# Reading a nanobody interface on a Nonomuraea cyclase

The target is a cyclase from Nonomuraea, possibly one domain of the full protein. Its site is a helical surface rich in alanine, edged by charged and larger hydrophobic side chains.

Target sequence: MQRTLIVAKMDAANADAVAALFAKSDASELPHLIGASRRTLFRFHDLYFHLVEAGEDITDGLYKARSTELYKELNTGLSEFISPYDPNWREPKDAMATPFYHWEA

Starting nanobody, numbered sequentially along the chain: QVQLVESGGGLVQAGGSLRLSCAASESLSNIFVMGWFRQAPGPEREFVATIIISDGRAYYRNSVKGRFTISRDNAKNTVYLQMNNMKPEDTAVYYCAAILRSEVTTRGGFGYWGQGTQVTVSS

Nothing here is measured: every structure and binding effect is a model's prediction.

Initially, the binder's CDR1 sets Phe32 against target Asp16, Ala19 and Ala20, and Val33 against Ala20. In CDR2, Ile52 covers Ala17 and Ala20, Arg57 meets Ala17 and Phe81, and Tyr59 meets Leu21 and Lys24. CDR3's Phe110 rests on Ala23, while framework Phe37 and Phe47 reach Ala27 and Lys24, respectively. Mutations always refer to the binder, and each round is compared with the best so far, the working design.

## Round 1

Q: What does N30S/I31F/Y59F do?

A: It ranks better and becomes the working design. CDR1 positions 30 and 31 make no lasting contact before or after. Without its hydroxyl, ring 59 keeps target Leu21 and Lys24 and adds Ala17 and Ala20, while binder Ile52 gains Asp16. A nonpolar ring plausibly suits these methyl groups, though no single mutation can claim the credit.

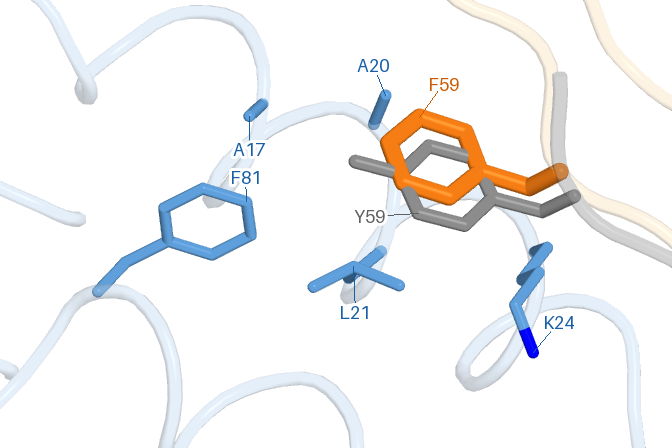
Y59F near target Ala17, Ala20, Leu21 and Lys24, with the old side chain gray, the new one orange and target residues blue. Throughout, dashed lines are the polar contacts of just the one model drawn; the discussion ignores those that don't recur across predictions.

## Round 2

Q: How does I52N/F59I/F110Y fare?

A: It ranks far worse, and no reliable binding arrangement emerges. Asparagine puts a polar group where Ile52 covered target Ala17 and Ala20, and isoleucine removes the broad ring at 59. Either could spoil the hydrophobic fit; the hydroxyl added at 110 cannot be judged separately.

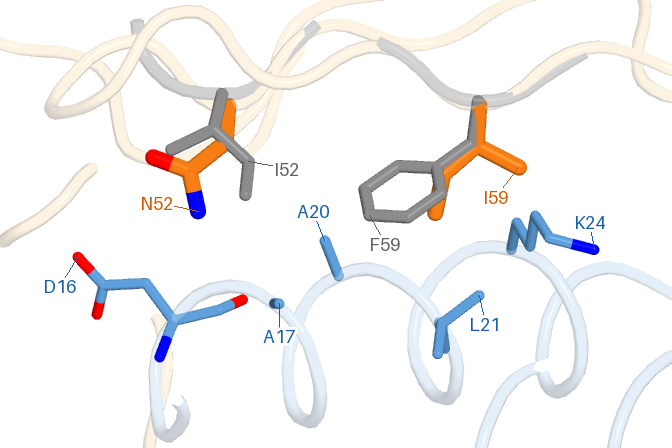
F59I and I52N laid onto the earlier pose, near target Asp16, Ala17, Ala20 and Leu21.

## Round 3

Q: What about M34I/F110Y?

A: This pair is computed to be favorable and is carried forward. CDR1 position 34 stays off the target, and Tyr110 rests on target Ala23 as phenylalanine did. Binder Val33 loosens from Ala20, Ile52 from Ala17 and Phe59 from Lys24, so the contacts do not explain the gain.

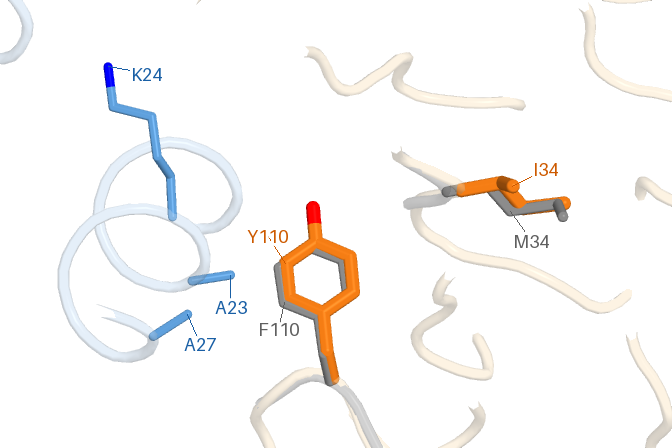
F110Y and M34I, shown with target Ala23, Lys24 and Ala27.

## Round 4

Q: Where does R57K/R101T/Y110F leave us?

A: With a design expected to be a much weaker binder, in a different pose. Arg57 had grazed target Ala17 and Phe81, CDR3's Arg101 had brushed Asp16, and Tyr110 had covered Ala23. None of the replacements holds a contact. Lysine preserves the charge at 57, but that does not suffice in this combination.

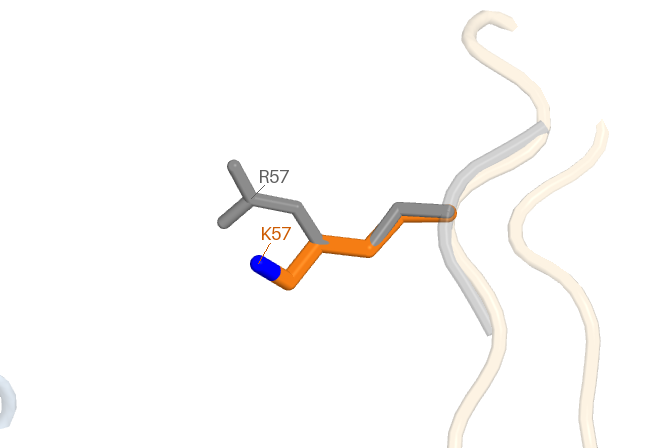
R57K with the old binder laid onto the new pose, where no target residue is near enough to draw.

## Round 5

Q: What follows from F32I/R101Q?

A: The variant ranks far worse and cannot be placed with confidence. Isoleucine is hydrophobic but lacks the flat face that Phe32 spread across target Asp16, Ala19 and Ala20. Glutamine also removes a positive charge near Asp16, so either loss may matter.

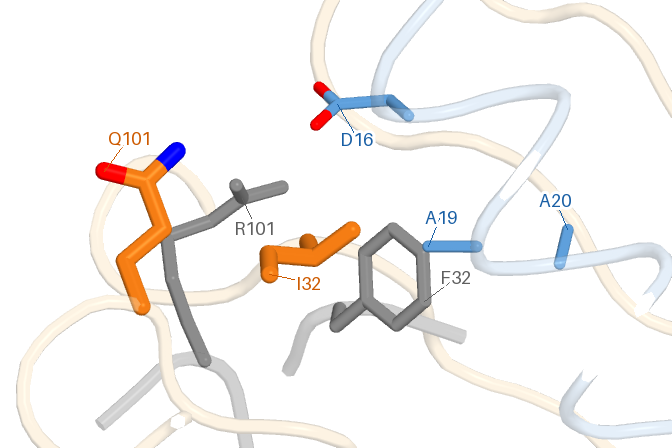
F32I and R101Q, with target Asp16, Ala19 and Ala20.

## Round 6

Q: And R57Y/R101L/Y110L?

A: These mutations are computed to be strongly unfavorable, leaving the pose uncertain. Both arginines at the rim become uncharged, and the ring over target Ala23 disappears. Hydrophobic side chains alone are apparently not enough.

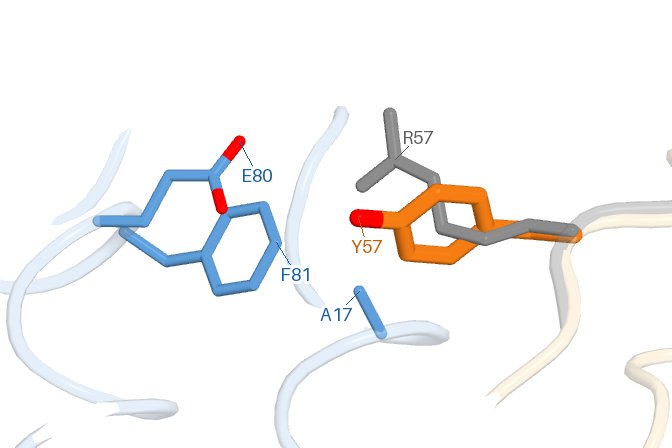
R57Y laid onto the earlier pose, near target Ala17, Glu80 and Phe81.

## Round 7

Q: How does F32H/R57V compare?

A: It ranks far worse, with no dependable pose. Histidine keeps a ring at 32, but a smaller, more polar one that may suit target Ala19 and Ala20 poorly. Valine probably lacks arginine's reach toward Phe81.

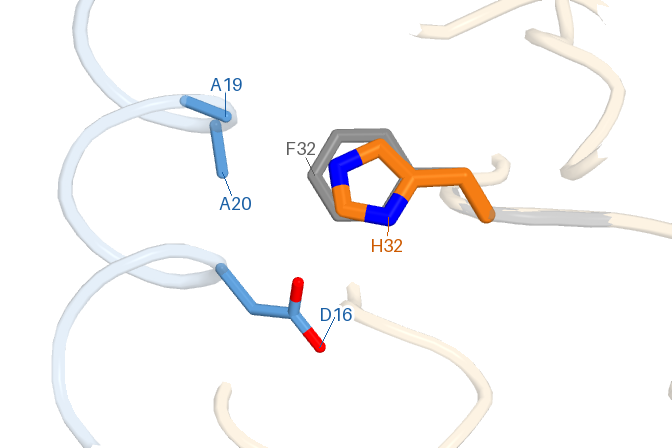
F32H laid onto the earlier pose, beside target Asp16, Ala19 and Ala20.

## Round 8

Q: What happens with S54A/R101K?

A: It ranks about the same, and the working design stays. CDR2's Ser54 and CDR3's Arg101 only skimmed target Asp16, and neither replacement touches it consistently. Those light contacts seem dispensable, although lysine does retain the positive charge.

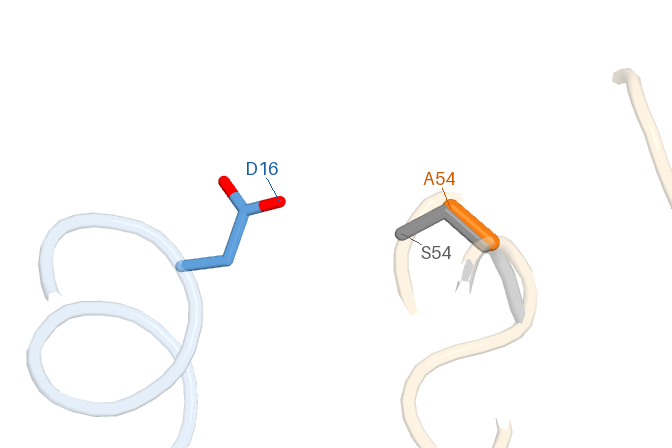
S54A beside target Asp16.

## Round 9

Q: What is the effect of R57L/F59Y?

A: A much weaker binder is expected, and its placement is unresolved. Leucine removes the long, charged side chain near target Phe81, while tyrosine restores a hydroxyl to the ring over Ala17, Ala20 and Leu21. The starting design accommodated Tyr59, which casts more suspicion on position 57.

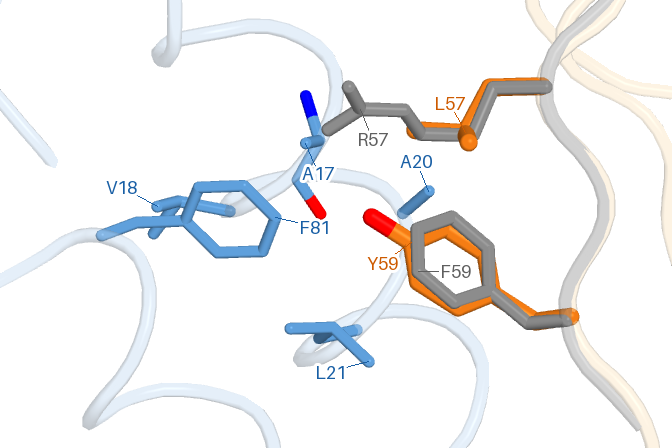
F59Y and R57L laid onto the earlier pose, near target Ala17, Ala20, Leu21 and Phe81.

## Round 10

Q: What do we get from F32Y/I99L/Y110V?

A: The set is computed to be highly unfavorable and yields no trustworthy pose. Position 32 gains a hydroxyl near target Asp16 and the alanines. Around Ala23, CDR3's lightly touching Ile99 changes shape and Tyr110 shrinks to valine. Both patches may be disturbed.

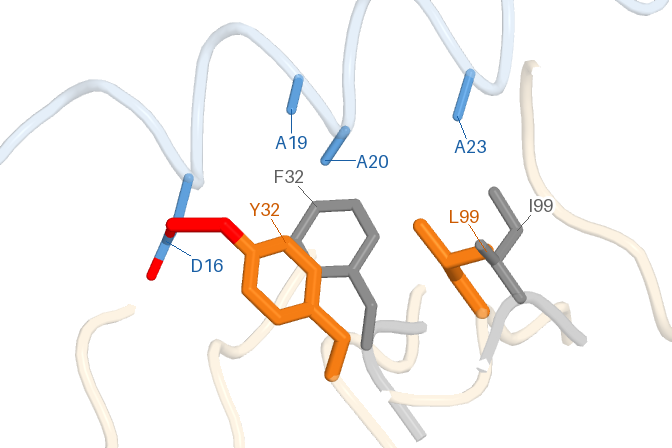
F32Y and I99L, with target Asp16, Ala19, Ala20 and Ala23.

## Round 11

Q: How does the site respond to F32D/I52R/R57L?

A: The design ranks far worse, without a credible docking arrangement. Phe32 and Ile52 both covered target Asp16 and Ala20. Burying charges there would probably be costly, and Asp32 could also repel Asp16. Arg57 is lost too.

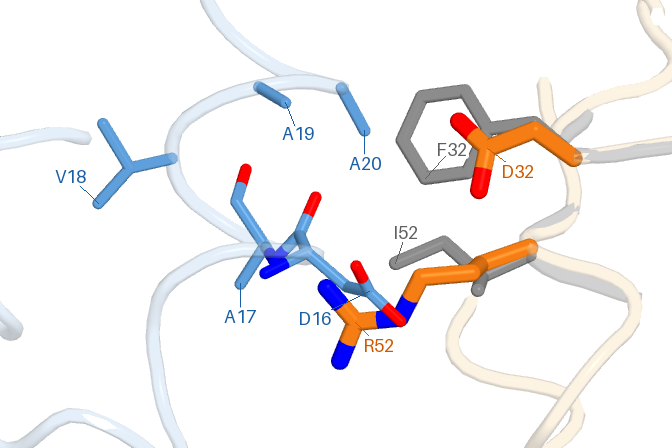
I52R and F32D laid onto the earlier pose, near target Asp16, Ala17, Ala19 and Ala20.

## Round 12

Q: What does D55N/F59Y/L100P change?

A: The ranking is essentially level, so the working design is kept. Positions 55 in CDR2 and 100 in CDR3 make no persistent contact either way. Tyr59 retains target Ala20 and Leu21 and hydrogen-bonds to the backbone of Ala17, perhaps offsetting the cost of burying its hydroxyl. This tolerance further implicates R57L in round 9.

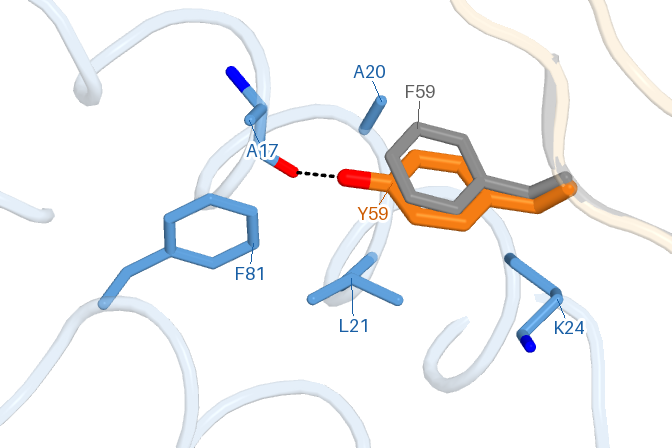
F59Y near target Ala17, Ala20, Leu21 and Lys24.

## Round 13

Q: How does V33I/I52V/F59W perform?

A: It is expected to be a far weaker binder. Trp59 keeps target Ala17, Ala20 and Leu21, and Ile33 brushes Ala23 as well as Ala20, but the shorter Val52 only grazes Asp16 and Ala20. New hydrogen bonds join binder Ser54 to target Asp16, Arg57 to Asn14, and Asn62 to Glu73. They apparently cannot compensate for what may be a looser central fit.

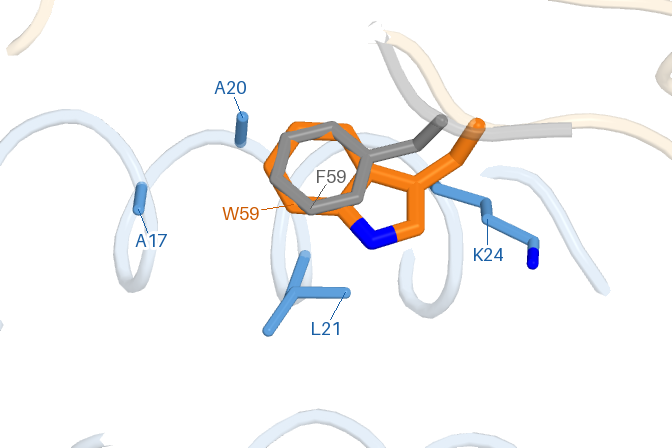
F59W with target Ala17, Ala20, Leu21 and Lys24.

## Round 14

Q: What comes of R57N/Y110I?

A: The pair ranks far worse, and the pose shifts. Asn57 loses arginine's light contact with target Ala17 and Phe81, while Ile110 leaves Ala23 and just reaches Ala27. The shorter side chains may no longer brace the two ends of the interface.

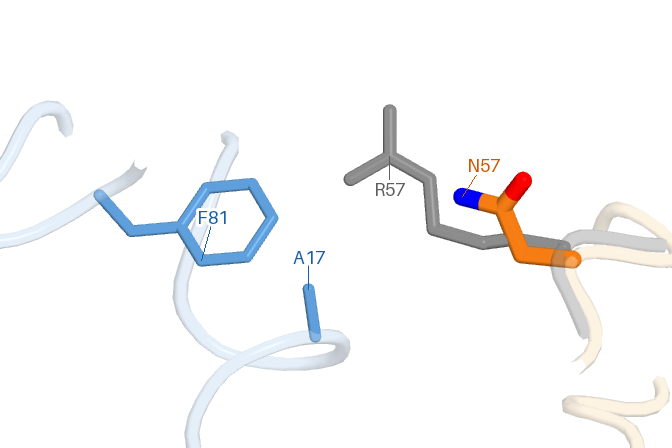
R57N, shown with target Ala17 and Phe81.

## Round 15

Q: What about F32D/R57K/F59Y?

A: It is computed to be very unfavorable, and the model cannot settle on a pose. Tyr59 has been tolerated, so the likelier causes are an acid replacing the ring beside target Asp16, or lysine replacing arginine near Phe81.

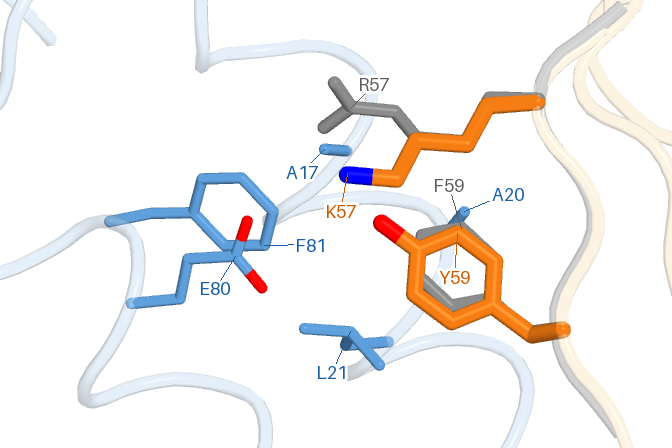
F59Y and R57K laid onto the earlier pose, near target Ala17, Ala20, Leu21 and Phe81.

## Round 16

Q: How does F59L/Y110D turn out?

A: It ranks far worse. Leu59 keeps target Ala20 and Leu21 but loses Ala17, and Asp110 lets go of Ala23, whose methyl offers a charge nothing. Binder Ile52 picks up Ala17 and Ser54 hydrogen-bonds to Asp16, seemingly too little to replace the rings.

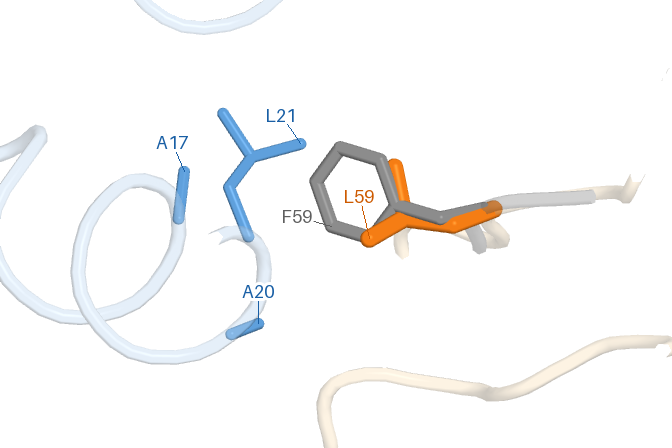
F59L near target Ala17, Ala20 and Leu21.

## What this target wants

The best design is that of round 3, carrying N30S/I31F/M34I/Y59F/F110Y. It ranks far better than the start, and its interface is predicted with confidence.

Final sequence: QVQLVESGGGLVQAGGSLRLSCAASESLSSFFVIGWFRQAPGPEREFVATIIISDGRAFYRNSVKGRFTISRDNAKNTVYLQMNNMKPEDTAVYYCAAILRSEVTTRGGYGYWGQGTQVTVSS

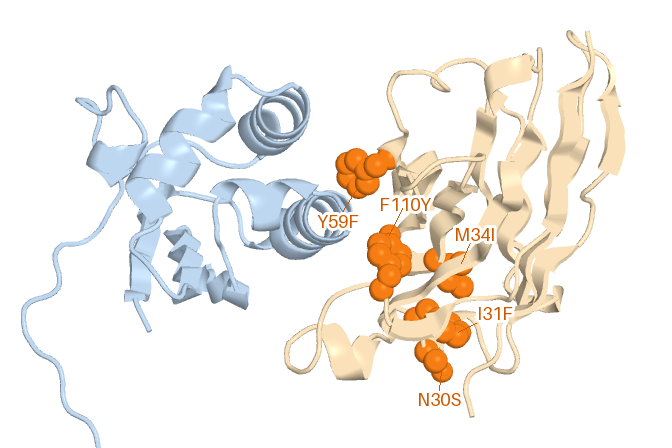
The final complex, with the target pale blue, the binder pale orange and side chains differing from the start as orange spheres.

The predictions favor broad, largely nonpolar side chains over the target's small alanines. They prefer binder Phe32 across Asp16, Ala19 and Ala20, Ile52 over Asp16 and Ala20, phenylalanine or tyrosine at 59 over Ala17, Ala20 and Leu21, and an aromatic ring at 110, here tyrosine, on Ala23. Framework Phe37 and Phe47 extend the interface to Ala27 and Lys24 but are never varied. Nor is binder Glu44, which lies against the like-charged target Glu29.

The predictions also favor keeping Arg57: its contacts are light, yet every variant lacking it ranks far worse. They disfavor charges at 32, 52 or 110, swapping the rings for aliphatic side chains, and gaining hydrogen bonds at the expense of close packing. Because every round combines mutations, these preferences remain inferences from the overall pattern.